Student: The target is an L,D-transpeptidase: MLSELQERYTHKARSLNIKPSARRLFVSIESQTCWLDSDDDPLTRTFRVSTGTRPPSNQEGSNGTPTGLHRIQEKIGGGSRVGTVFKGRVSIGKQYEELDHKDREPNLITTRILWLSGLEPGHNQGPGHDSYERYIYFHGTNHEDKIGEPSSGGCIQLLNTEIIELFDLTTLGDHVYIS

The starting binder is: MTEAERKARFLAVFREAARRLRDDPFISAADLKDMVLEVGGDEQVREFERYSRYMEEDHIFILARKLAE

In silico complex, binder last:
Amino acid sequence: MLSELQERYTHKARSLNIKPSARRLFVSIESQTCWLDSDDDPLTRTFRVSTGTRPPSNQEGSNGTPTGLHRIQEKIGGGSRVGTVFKGRVSIGKQYEELDHKDREPNLITTRILWLSGLEPGHNQGPGHDSYERYIYFHGTNHEDKIGEPSSGGCIQLLNTEIIELFDLTTLGDHVYIS
Amino acid sequence: MTEAERKARFLAVFREAARRLRDDPFISAADLKDMVLEVGGDEQVREFERYSRYMEEDHIFILARKLAE
């Protein structure tokens, strides 16, 4: 599975005349898995994720996880405590455990945000199908018990400790291939 | 009723609910749901729950801000 994603990524990057990044993230929607592959580390890192509950889709409003070649465009939340809640990409100054029960029931964006942009015009970049304008992130969640199965509105969710690890191992511009 | 017609009806209610709350910088999903009840009744609360059950709360908040303009 990973080798197939790597082949698709290489073909896509070549077709777009884009040089591969030094670190590459591969997301399998089917297996709910993310791999980190780095030029400087022979050990591939593997993370369980949760992608969108709805079928994969690049359409704005679909609640599906978009596919294709992306990059990490912005990183938000460095230095924040585990479980810090974000609203509008700004920390509210509280961890989700500090919220009243009714405010913890929704799926919250916590801990770190890696905000993605698409690199494929007409597919994941452009009006109506733009992953960046759809606010597609890697992020932590208060619903950690659901990690490993589809449970988001299109974002790629990780355990809070693991989104920190992923955040610390990646940099702006790193490629993300989702399939 | 088609899914498209159902969605359009809900979005009209949600837009009005968001407009009524536009001056509150700390709108929660719970606040929006209460206003959807006021504007569109129980049927539209069920639609709110159906459309929002998969969404991150922050994305619900962002949508509300966009529609309130």

Tutor: Every structure and outcome here is a computed prediction, with no experiment behind it.

Student: Round one makes binder substitutions S28→N and E57→K. S28 grazes target K87; E57 rests against target P106 and L108 and shares a backbone hydrogen bond with N107. Does binding go down?

Tutor: Yes, predicted binding goes down. No reliable pose emerges, and neither substitution can be blamed alone. The start remains the running best.

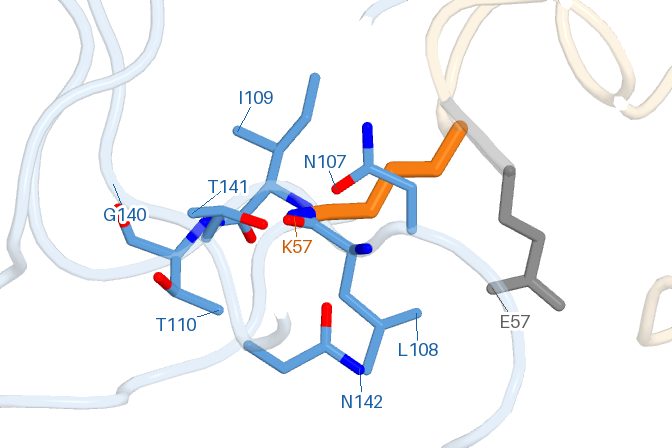
E57→K overlaid on the earlier pose near target N107 and L108, with the old side chain gray, the new orange and the target blue. In every panel, a dashed line is a polar contact in that particular model; the text counts only contacts that most of the models share.

Student: Binder loop residue E56 touches target I109 and C155 and hydrogen-bonds to H139 and the G153 backbone. Does E56→W improve complementarity?

Tutor: No, predicted binding worsens sharply, and the binder's placement is uncertain. A bulky indole probably fits poorly where a slender, polar side chain sat.

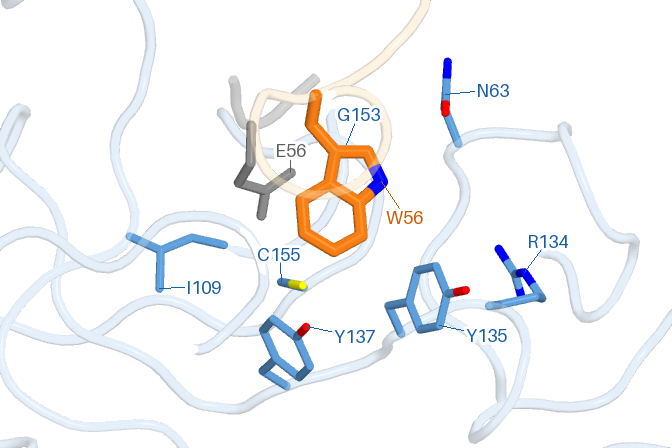
E56→W among target I109, G153 and C155.

Student: Estimate whether E56→N with E57→R, at those same contacts, improves, impairs or maintains binding.

Tutor: It likely impairs binding severely, with no dependable pose. Losing two neighboring carboxylates may be costly near target K87, but their effects are inseparable here.

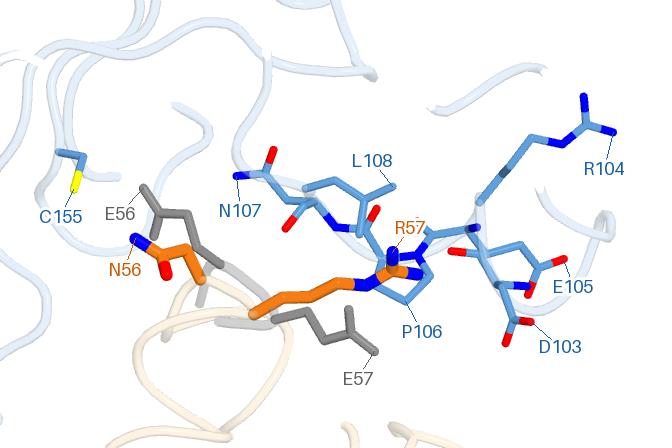
E56→N and E57→R overlaid on the earlier pose near target P106, N107, L108 and C155.

Student: What's the likely effect of E57→L with K66→M? Both are in helix 4, E57 against target L108 and K66 just reaching target Y135.

Tutor: Likely a large loss in binding, with the pose unresolved. Leucine might seem suited to its nonpolar neighbors, but this pair may sacrifice useful polarity.

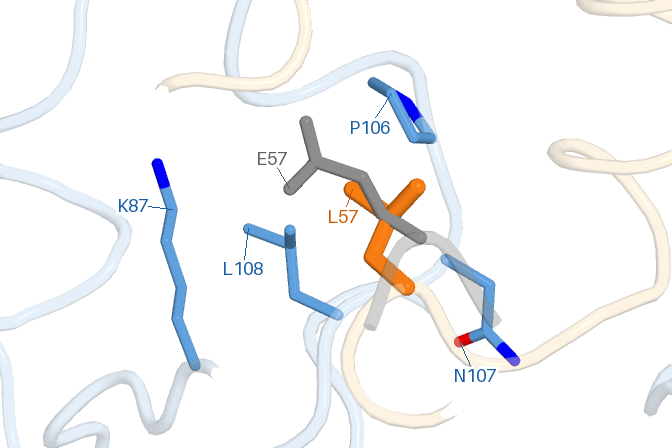
E57→L beside target K87, P106, N107 and L108.

Student: E57→I changes that L108 contact again, alongside I62→M, where helix 4 leans on target Y135. Does binding drop?

Tutor: Yes, predicted binding drops steeply, and no clear pose forms. Every variant lacking the acid at 57 has lost, suggesting its charge matters, though each carries a second substitution.

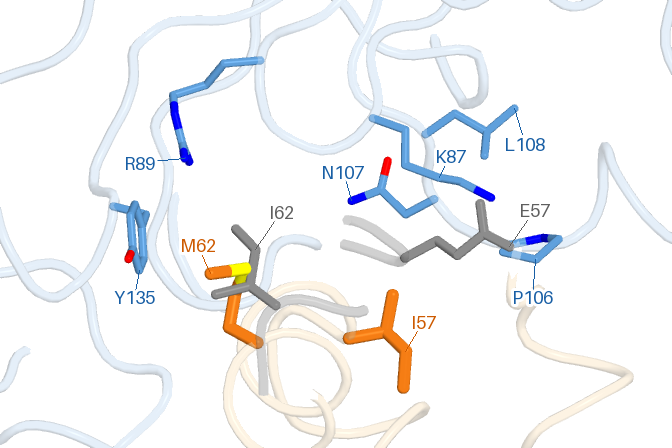
I62→M and E57→I overlaid on the earlier pose near target P106, L108 and Y135.

Student: Does E57→D alone, beside target P106, N107 and L108, improve the fit?

Tutor: Yes, predicted binding improves greatly, making this the running best. D57 gives up target P106, keeps N107 and L108, and gains a salt bridge with K87. Binder D58 adds a hydrogen bond to target Y137. Being one methylene shorter, aspartate probably positions the same charge better.

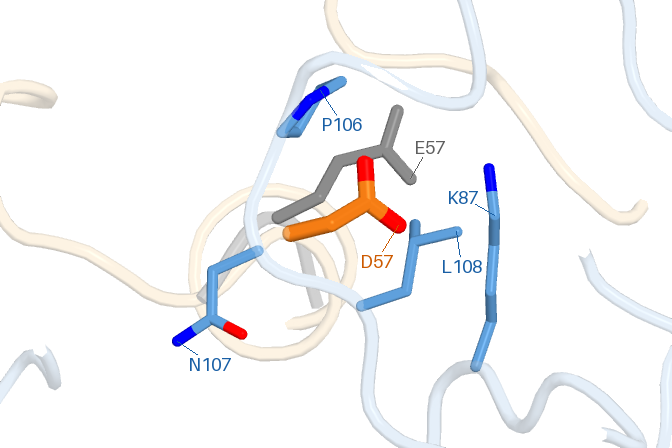
E57→D beside target K87, P106, N107 and L108.

Student: Binder loop residue Y54 lies against target T53, R54 and N63, bonding backbone to backbone with G153. Binder K66 now touches and hydrogen-bonds to target Y135. Estimate the effect of Y54→F with K66→L.

Tutor: The pair likely impairs binding badly, leaving no trustworthy pose. Both remove hydrogen-bonding groups, a hydroxyl and an amine, and either could matter.

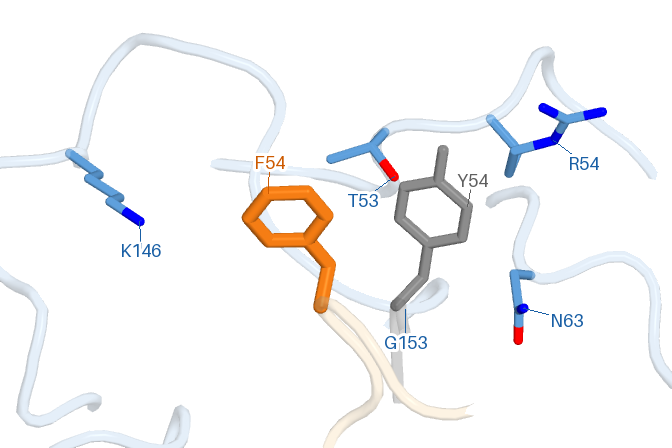
Y54→F near target T53, R54, N63 and G153.

Student: What's the likely effect of M35→A with H59→K? M35, in helix 2, has no lasting target contact; H59, in helix 4, touches target Y135 and hydrogen-bonds to its backbone.

Tutor: Likely a gain in binding, and both join the running best. K59 keeps both interactions, while A35 makes no steady contact. Binder E56 settles against target G153 but loses its H139 bond. Binder S28 loses a hydrogen bond to target D103, and binder D58 its contact with target K87. These shifts don't clearly explain the gain or which substitution supplies it.

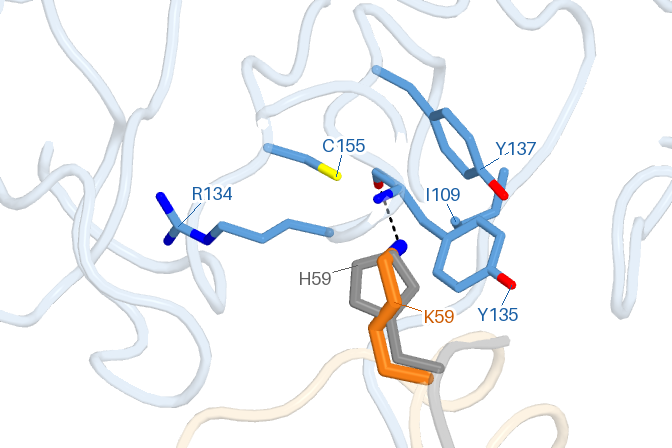
H59→K near target R134, Y135 and Y137.

Student: D42, in helix 3, has no stable target contact. Does binding go down after D42→E?

Tutor: No, predicted binding stays about level. E42 finds no partner either, as might be expected away from the interface. The running best keeps D42.

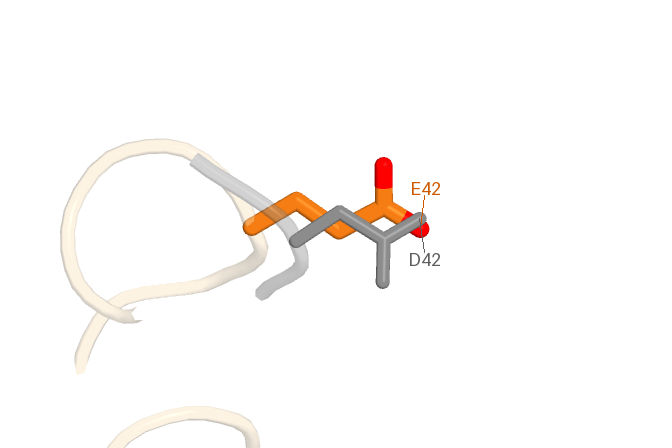
D42→E, with no target residue close enough to draw.

Student: A29, in helix 2, brushes target P106. Does A29→V improve complementarity?

Tutor: No, predicted binding worsens greatly, without a settled pose. Branched valine may be harder to accommodate here, and it favors helices less than alanine does.

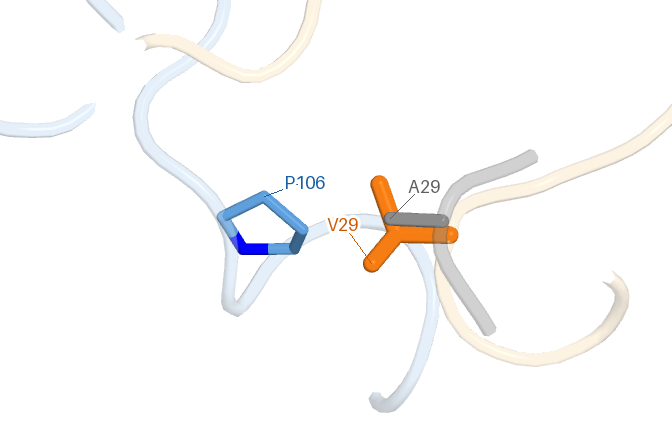
A29→V overlaid on the earlier pose beside target P106.

Student: Estimate the effect of A29→V, again by target P106, together with L37→R, at a helix 2 position without steady target contact.

Tutor: It likely impairs binding relative to the running best, though less than valine alone. V29 now sits against target P106, so added contact need not help. R37 has no regular target partner, leaving the milder loss unexplained.

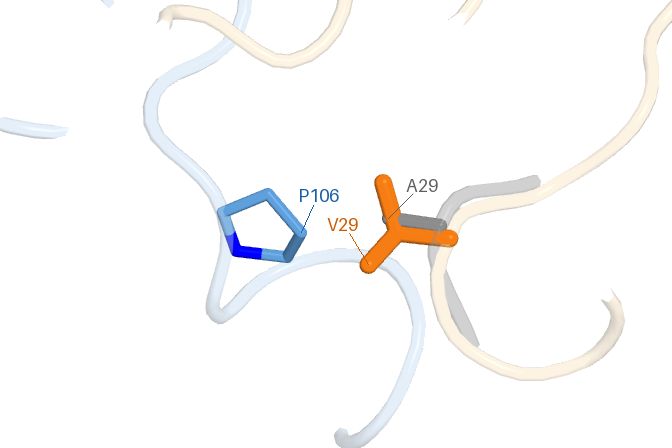
A29→V beside target P106.

Student: What's the likely effect of D58→L with I62→Y in helix 4? D58 touches target I109 and hydrogen-bonds to Y137 and the G88 backbone; I62 meets target G88 and Y135.

Tutor: Likely a large loss in binding, with no reliable placement. Leucine's side chain cannot make those hydrogen bonds, and tyrosine may crowd its neighbors; either could be responsible.

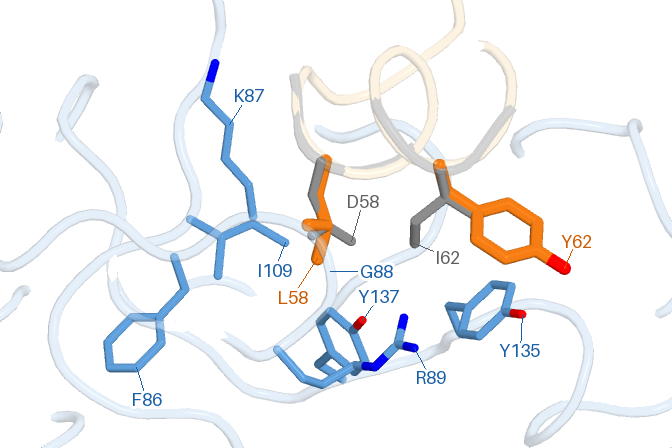
D58→L and I62→Y overlaid on the earlier pose near target G88, I109, Y135 and Y137.

Student: Binder loop residue I27 hydrogen-bonds through its backbone to target K87. Does binding fall with I27→W?

Tutor: Yes, predicted binding falls sharply, and the pose is uncertain. A backbone contact doesn't directly explain that; perhaps the larger side chain reshapes the loop.

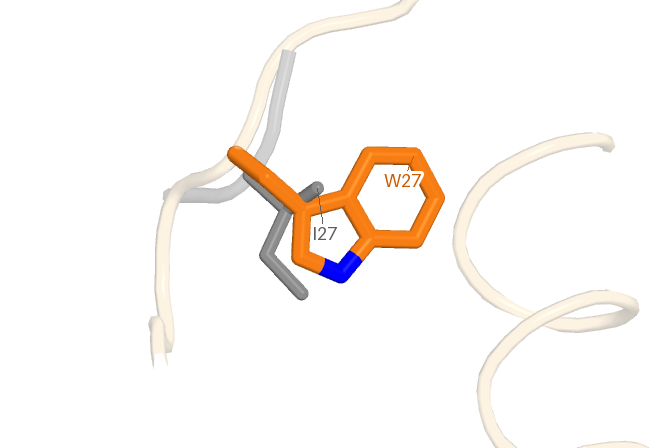
I27→W, with no target residue near enough to show.

Student: D31, in helix 2, skims target K102, while binder K59 touches target Y135 and bonds to its backbone. Does D31→E with K59→I improve the fit?

Tutor: No, predicted binding is much worse, with no convincing pose. Unlike histidine or lysine, isoleucine offers no side-chain hydrogen bond, a plausible cause, though E31 may contribute.

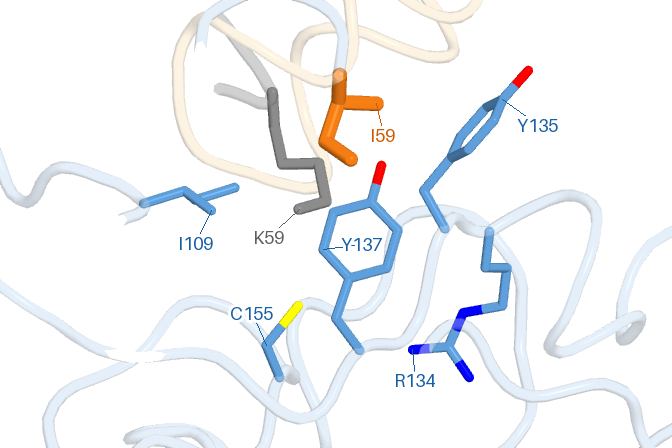
K59→I near target R134, Y135 and Y137.

Student: Binder loop residue F26 nestles against target K87, V90 and I92, its backbone bonding to K87. F61, in helix 4, covers target K87 and G88. Estimate the effect of F26→I with F61→E.

Tutor: It likely impairs binding heavily, and placement becomes unreliable. Removing both aromatic rings probably strips packing from around target K87, though their separate roles are unknown.

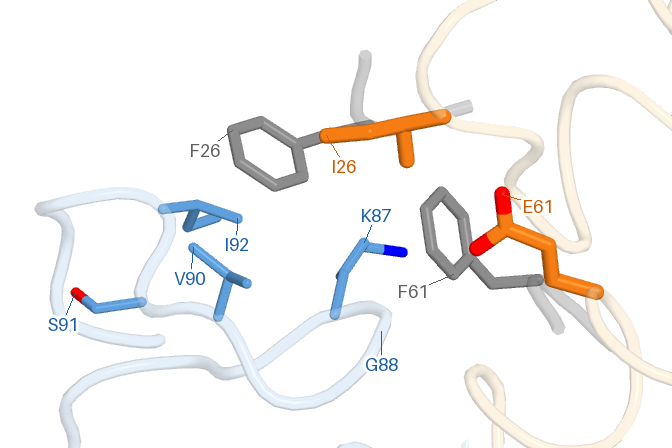
F26→I and F61→E near target K87, G88, V90 and I92.

Student: Which design is best overall?

Tutor: The one carrying M35→A, E57→D and H59→K, with a confidently modelled interface and far better predicted binding than the start: MTEAERKARFLAVFREAARRLRDDPFISAADLKDAVLEVGGDEQVREFERYSRYMEDDKIFILARKLAE

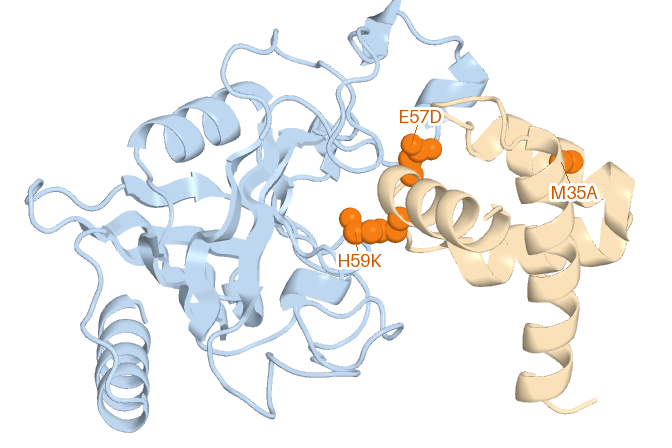
The final complex, target pale blue and binder pale orange, with side chains that differ from the start as orange spheres.

Student: What does this target want from a binder?

Tutor: Most clearly, the predictions favor a short acid at binder position 57, paired with target K87. Nearby, they favor E56 against target G153 and C155, D58 bonding to target G88 and Y137, and a hydrogen-bond donor such as K59 at target Y135. Around this polar center, the best design packs aromatic F26 and F61 against target K87, Y54 against target T53, R54 and N63, and aliphatic I62 against target G88 and Y135, though much of that evidence comes from paired substitutions.

They disfavor tryptophan at binder positions 27 and 56, valine at 29, and combinations that remove the central acids, the aromatic rings or the polar groups facing target Y135.